# Design review of a minibinder against cytochrome C

The target is cytochrome C from Sulfuriferula nivalis.

Target sequence: MLLLTFCGSANADEQDTRQKISMPEAVKTDMLSRMRDHLLALHEIQVAIAHGELDKASDIAETRIGVSSMQPQMQQGTAAYMPQAMRMMGMEMHKSASRFARTATEGDTIRALDSLSTVTEQCVACHAAYKLN

Starting binder sequence: DDDDDDDFDDFEDMIEDLLDDAAEDFRRRRRRRSRRRTRRVIRYDIRFLVSLIGSMTDRQKARIIRLIRRYHRLFGLR

The two are predicted to dock like this:
């Protein structure tokens, strides 16, 4: 067996094709804090689902990720620094989380998890396409 | 500020899409508890829209108030 060269291996820094997004420092700090809060909210949602507390999962999703969570970033004017495609992904994430919040109230754990995957799909898509400077 | 509101137009479109989706969900719900729980989620949307009014222009405020009235009508809220 001769040496095999793996040409497809990726180093995130050197083969990163994500579009760099520039924001004023205050807007960037707020957005990064919001991204950490989204991760925490997803964890709390998962815990609530595991405990059979689907109403709690619903409230967390709507107030922390859903459309009802948007006031701070609207007041911060964050959208002005985002490409249109990135803004649309953000809007779809918020709508999907609000749809999850309604779906979770139906009491079916598998349907709730399936609906939650549409939220995390938006998280994955945006993070695969964009990075903050 | 913002007499030219492409971002607000996109926001309003998003809210209308959400409203239509939620109204369809609500019409399909047969159990009283499930409809009550849907209304609870909808009340967060209304509270959120109300919270935006203080920072809006008069034209934007009128558009937000129209959305709030549509929520009340479609979900039987008071």
């Amino acid at each position: 067996m001769l040496l095999l060269t793996f040409c497809g291996s990726a180093n995130a820094d050197e083969q990163d094709t994500r579009q760099k997004i520039s924001m004023p420092e205050a807007v960037k700090t707020d957005m990064l804090s919001r991204m950490r809060d989204h991760l925490l909210a997803l964890h709390e949602i998962q815990v609530a689902i595991a405990h059979g507390e689907l109403d709690k999962a619903s409230d967390i999703a709507e107030t922390r990720i859903g459309v009802s969570s948007m006031q701070p970033q609207m007041q911060q004017g964050t959208a002005a620094y985002m490409p249109q495609a990135m803004r649309m992904m953000g809007m779809e994430m918020h709508k999907s989380a609000s749809r999850f919040a309604r779906t979770a109230t139906e009491g079916d754990t598998i349907r709730a998890l399936d609906s939650l995957s549409t939220v995390t799909e938006q998280c994955v898509a945006c993070h695969a396409a964009y990075k903050l400077n | 500020d913002d007499d030219d509101d492409d971002d607000f137009d996109d926001f309003e479109d998003m809210i209308e899409d959400l409203l239509d989706d939620a109204a369809e969900d609500f019409r399909r719900r047969r159990r009283r508890r499930s409809r009550r729980r849907t209304r609870r989620v909808i009340r967060y949307d209304i509270r959120f829209l109300v919270s935006l009014i203080g920072s809006m222009t008069d034209r934007q405020k009128a558009r937000i108030i129209r959305l709030i009235r549509r929520y009340h009508r479609l979900f039987g809220l008071r």

All structures and binding effects described here are computed predictions, not measurements.

## 1. Position 44

The first step changes Y to R at position 44, in the binder's second helix, and the variant is predicted to bind more weakly than the start. Arginine keeps the tyrosine's contacts with target E62, T63 and S68 and adds a salt bridge to target D59. The contacts do not explain the loss, though a flat ring may suit this surface better than a flexible, charged chain.

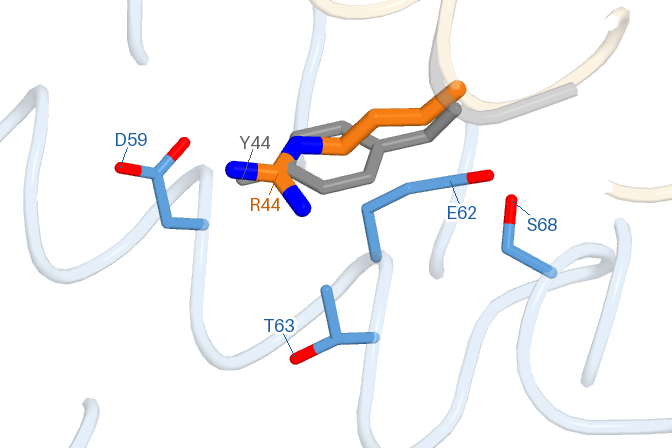
Y to R at position 44, with the old side chain in gray, the new one in orange and target D59, E62, T63 and S68 in blue. In every panel, a dashed line is a polar contact in that particular model; the discussion ignores those that don't recur across predictions.

## 2. Position 52

With L to E at position 52, in the second helix, the modelled interaction gets much weaker. Leucine rests against target Q71 and M74, whereas the glutamate variant cannot be placed reliably on the target. Burying a negative charge beside methionine is probably costly.

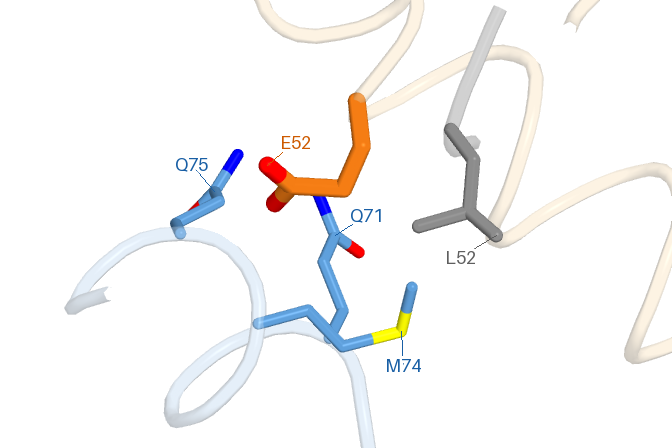
L to E at position 52, overlaid on the earlier design's pose beside target Q71, M74 and Q75.

## 3. Position 52

L to H at position 52 also gives far weaker predicted binding than the start. Histidine touches target P72 in place of Q71 and M74. Together with the glutamate result, this suggests that the site prefers a nonpolar side chain.

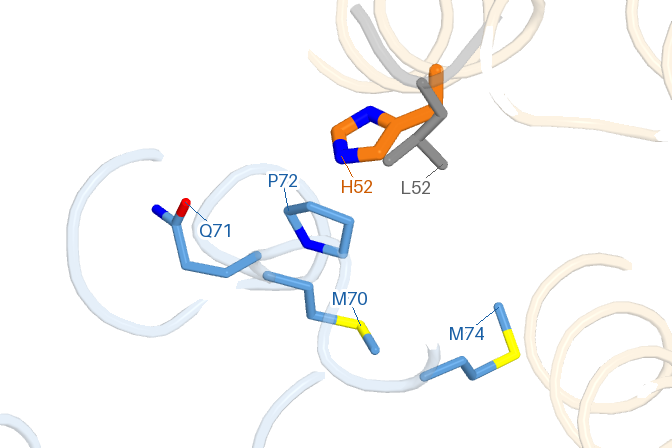
L to H at position 52, with target M70, Q71, P72 and M74.

## 4. Positions 37 and 40

This step changes R to L at both positions 37 and 40 of the second helix, and the modelled interaction weakens sharply. Binder R37 lies against target T105 and forms a salt bridge with target D55, while binder R40 pairs with target D59. Leucine can make neither ion pair, and no dependable binding arrangement emerges. The acidic patch appears to need positive partners, although the two replacements cannot be judged separately.

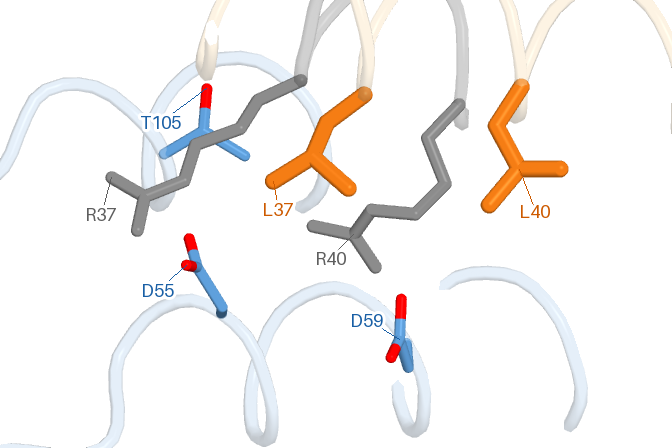
R to L at positions 37 and 40, with target D55, D59 and T105.

## 5. Position 14

After M to L at position 14, in the first helix, the binder is predicted to bind more weakly. Methionine fits among target V67, M70, M91 and K95, and leucine keeps all of these except V67. Both are hydrophobic, so the difference probably lies in the reach and flexibility of the unbranched methionine.

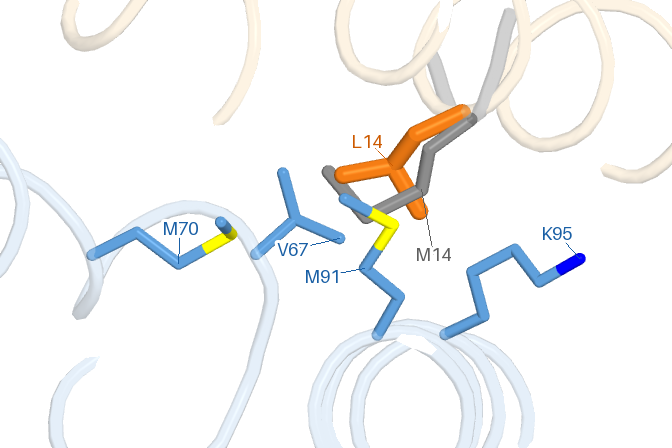
M to L at position 14, among target V67, M70, M91 and K95.

## 6. Position 15

Changing I to Y at position 15, in the first helix, makes the modelled interaction much weaker. Isoleucine only grazes target V67, yet with tyrosine the binder's placement becomes uncertain. A large ring may crowd the interface or disturb the packing between the binder's own helices.

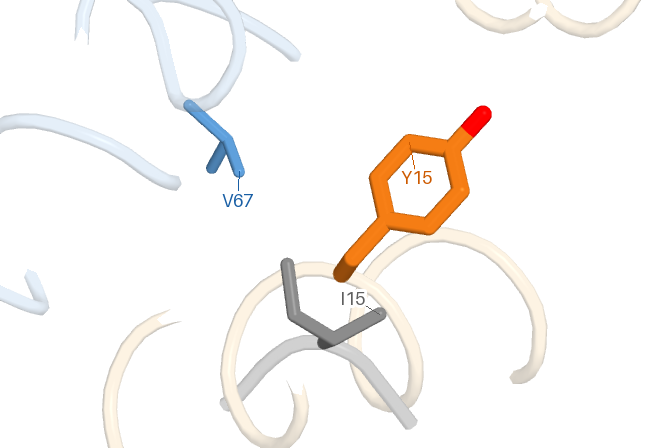
I to Y at position 15, beside target V67.

## 7. Positions 44 and 48

Y to R at position 44 is combined with F to Y at position 48, and the pair is predicted to bind far more weakly. In the second helix, binder Y44 covers target E62 and T63, and binder F48 sits among target V67, S68, M70, Q71 and M74. The variant has no convincing bound position. Since the arginine alone costs less in step 1, the tyrosine probably adds to the damage, perhaps by forcing a hydroxyl into a largely nonpolar site.

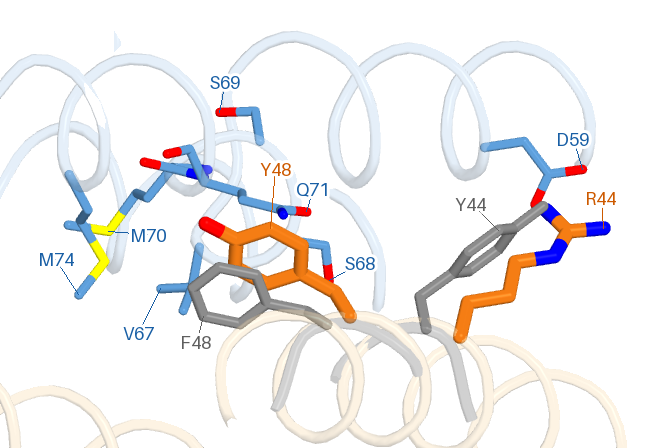
Y to R at position 44 and F to Y at position 48, overlaid on the earlier design's pose near target D59, V67, S68, M70, Q71 and M74.

## 8. Position 15

The replacement of I to A at position 15 weakens the modelled interaction. Alanine makes no lasting contact with the target, and neighbouring binder M14 loses its contact with target M70. With both a larger and a smaller residue disfavored, isoleucine seems to supply the bulk that holds nearby side chains in place.

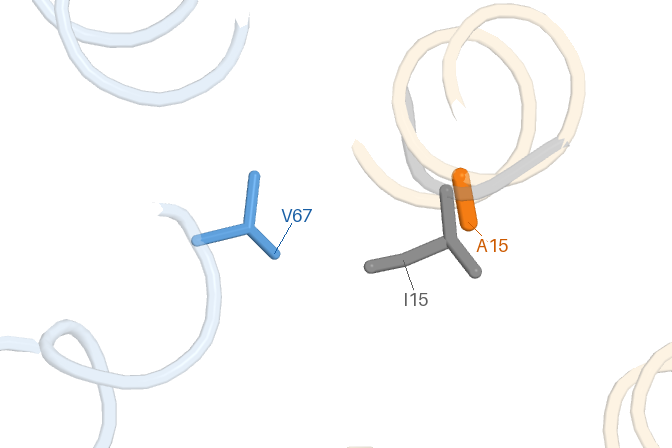
I to A at position 15, beside target V67.

## 9. Position 41

V to M at position 41, in the second helix, leaves predicted binding about the same. Methionine keeps target A101 and R102 and trades E62 for S58. Elsewhere, binder L18 reaches target K95 and binder Y44 gains a hydrogen bond to target D59, but binder D45 loses its hydrogen bonding to target S68. These shifts may cancel, and the start remains the best design so far.

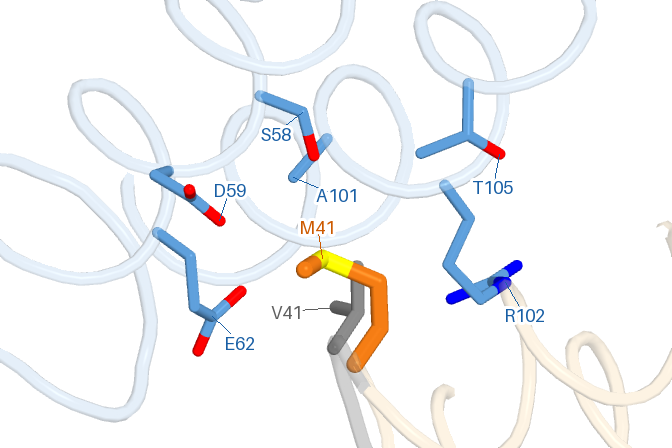
V to M at position 41, with target S58, D59, E62, A101, R102 and T105.

## 10. Positions 38 and 55

With T to L at position 38 and S to F at position 55, the design is predicted to bind more tightly. In the second helix, leucine settles against target R102, which threonine only brushes. In the loop after that helix, phenylalanine covers target Q71, M74 and Q75, where serine has no stable contact.

Binder I15 and L18 also gain contacts, while binder D21 and D25 lose salt bridges to target R102. Added nonpolar packing plausibly outweighs those losses, but neither replacement can take the credit alone. Both are carried forward in the best design so far.

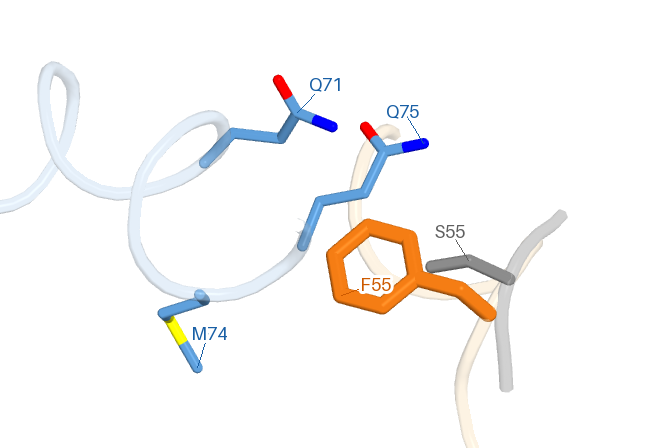
S to F at position 55, with target Q71, M74 and Q75.

## 11. Positions 22 and 38

A to V at position 22, in the first helix, comes with L to R at position 38, and the modelled interaction gets far weaker than in the step 10 design. Valine touches target R102 as alanine does, but the new arginine finds no steady partner. Binder L18 also loses target R102, and binder I15 loses target V67. Repulsion between the arginines, crowding by valine, or both could be responsible.

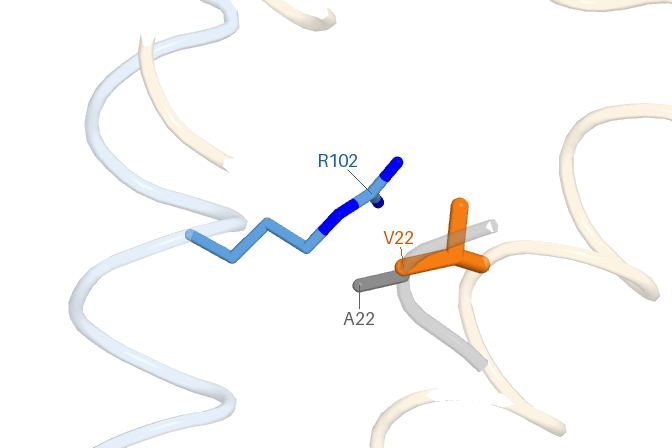
A to V at position 22, beside target R102.

## 12. Positions 11 and 29

This step makes F to I at position 11 and R to F at position 29, and predicted binding falls steeply. In the first helix, isoleucine keeps target M74 but loses M70. In the loop between the helices, arginine hydrogen-bonds to target T105 and the backbone of target R102 and forms a salt bridge with target E106, whereas phenylalanine merely leans on E106. Either the reduced methionine coverage or the lost polar network could matter.

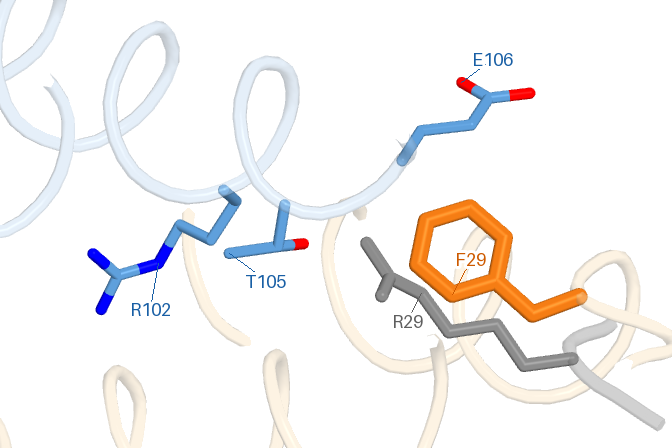
R to F at position 29, with target R102, T105 and E106.

## 13. Position 44

Y to H at position 44 leaves the modelled interaction essentially unchanged and is not kept. Histidine no longer touches target D59, but it preserves the packing against target E62 and T63 and the backbone hydrogen bond with target S68. Set beside the arginine of step 1, this supports a preference for a ring here.

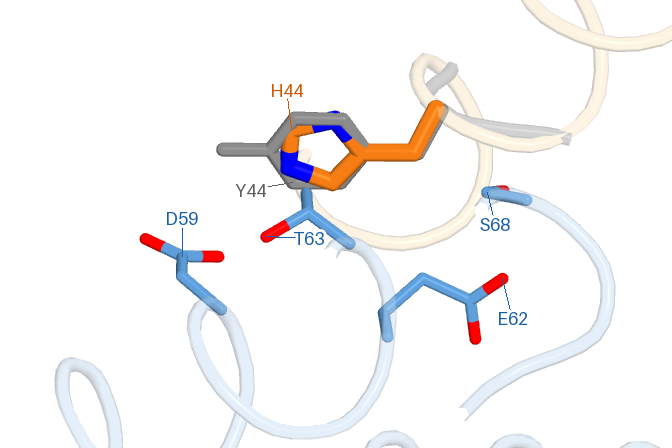
Y to H at position 44, with target D59, E62, T63 and S68.

## 14. Position 38

With L to V at position 38, the binder is predicted to bind about as tightly as the best design so far, so leucine stays. Valine only skims target R102 and T105. Binder D21 and D25 regain their salt bridges to target R102, while binder F11, I15 and L18 each lose some packing. Leucine's closer contact with R102 thus seems dispensable, perhaps because the ion pairs compensate.

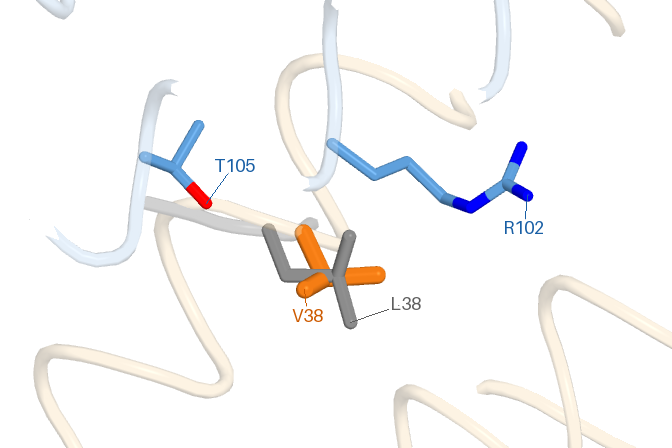
L to V at position 38, beside target R102 and T105.

## 15. Positions 18 and 52

Pairing L to I at position 18 with L to F at position 52 makes the modelled interaction weaker. In the first helix, isoleucine keeps target V67 and K95 but gives up S98 and R102. Phenylalanine keeps target M74, but both it and binder F55 lose target Q71. Both replacements are nonpolar, which points to shape as the problem at one or both sites.

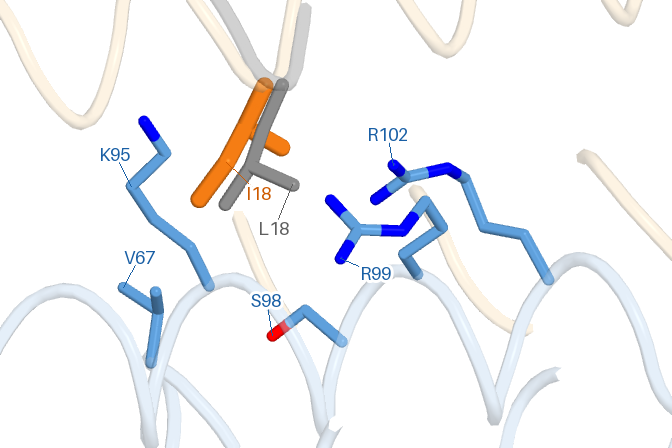
L to I at position 18, with target V67, K95, S98, R99 and R102.

## 16. Position 45

After D to I at position 45, in the second helix, the modelled interaction gets stronger. Aspartate hydrogen-bonds to target S68 and pairs with target R102, but it also sits close to the like charge of target E62. Isoleucine packs against target E62 and V67 and makes a backbone hydrogen bond with S68, while binder D25 takes up a salt bridge to target R102.

Relief of the repulsion and better nonpolar contact probably account for the gain. This replacement joins those of step 10 in the best design so far.

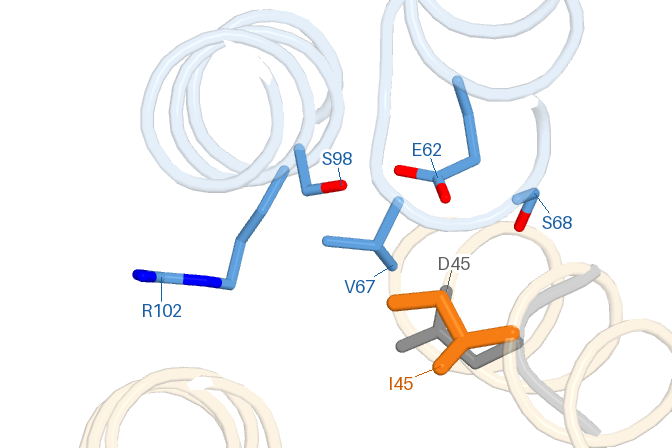
D to I at position 45, with target E62, V67, S68, S98 and R102.

## 17. Position 55

F to I at position 55 has little effect on predicted binding relative to the step 16 design, and phenylalanine is retained. Isoleucine loses target Q71 but still lies against target M74 and Q75. An aromatic ring therefore appears unnecessary at this loop position.

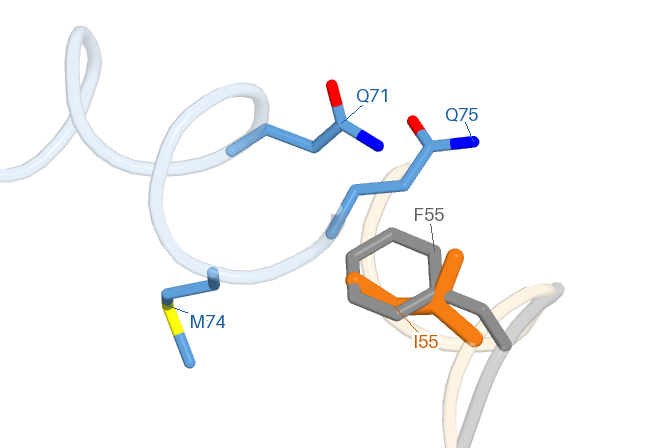
F to I at position 55, with target Q71, M74 and Q75.

## 18. Positions 45 and 55

When I to V at position 45 accompanies F to I at position 55, the modelled interaction stays about level, and neither is carried forward. Valine loses target E62 but keeps target V67 and the backbone hydrogen bond with S68. Binder I55 behaves as in step 17, and binder D10 loses contact with target M88. An uncharged, branched side chain against V67 seems to be enough at binder position 45.

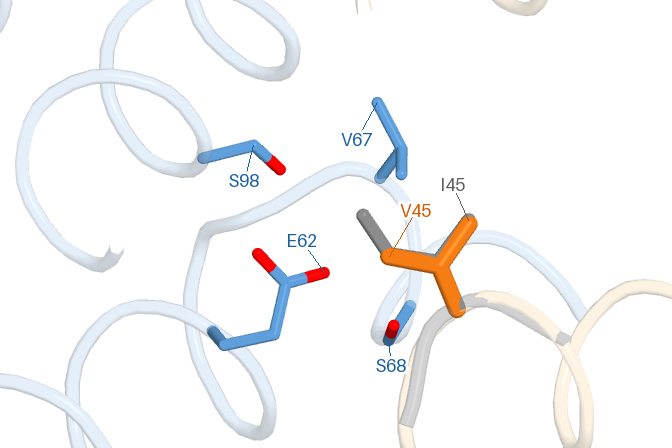
I to V at position 45, with target E62, V67, S68 and S98.

## The resulting design

The overall best is the design from step 16, carrying T to L at position 38, D to I at position 45 and S to F at position 55. It is predicted to bind far more tightly than the start, and its interface is modelled with confidence.

Final binder sequence: DDDDDDDFDDFEDMIEDLLDDAAEDFRRRRRRRSRRRLRRVIRYIIRFLVSLIGFMTDRQKARIIRLIRRYHRLFGLR

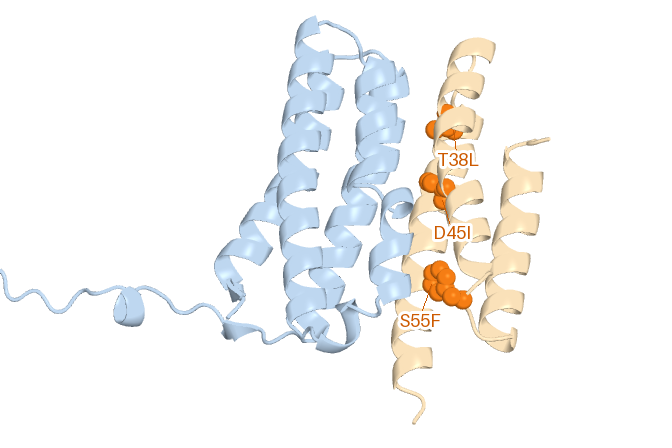
The whole final complex, with the target in pale blue, the binder in pale orange and the side chains that differ from the start as orange spheres.

## What this target wants from a binder

The predictions favor a closely fitted nonpolar face over target V67, M70 and M74, supplied by binder F11, M14, I15, L18, F48 and L52. Methionine is preferred to leucine at binder position 14, and isoleucine to alanine or tyrosine at 15. The favored designs extend this face with isoleucine or valine at 45 and phenylalanine or isoleucine at 55. They also carry leucine or valine at 38, though the separate contributions of 38 and 55 remain unresolved.

Around that face, the predictions favor complementary charges: binder R37 and R40 opposite target D55 and D59, and binder R29 opposite target E106, all judged from paired replacements. Binder D7, D17 and D25 pair with target R87, K95 and R102 in the model but are untested. A ring, tyrosine or histidine, suits binder position 44.

The predictions argue against an acid at binder position 45, a polar or charged residue at 52 and arginine at 44. With less certainty, they also disfavor tyrosine at 48 and arginine at 38. An extra salt bridge does not by itself ensure tighter predicted binding, and even swaps between nonpolar residues need to preserve the fit.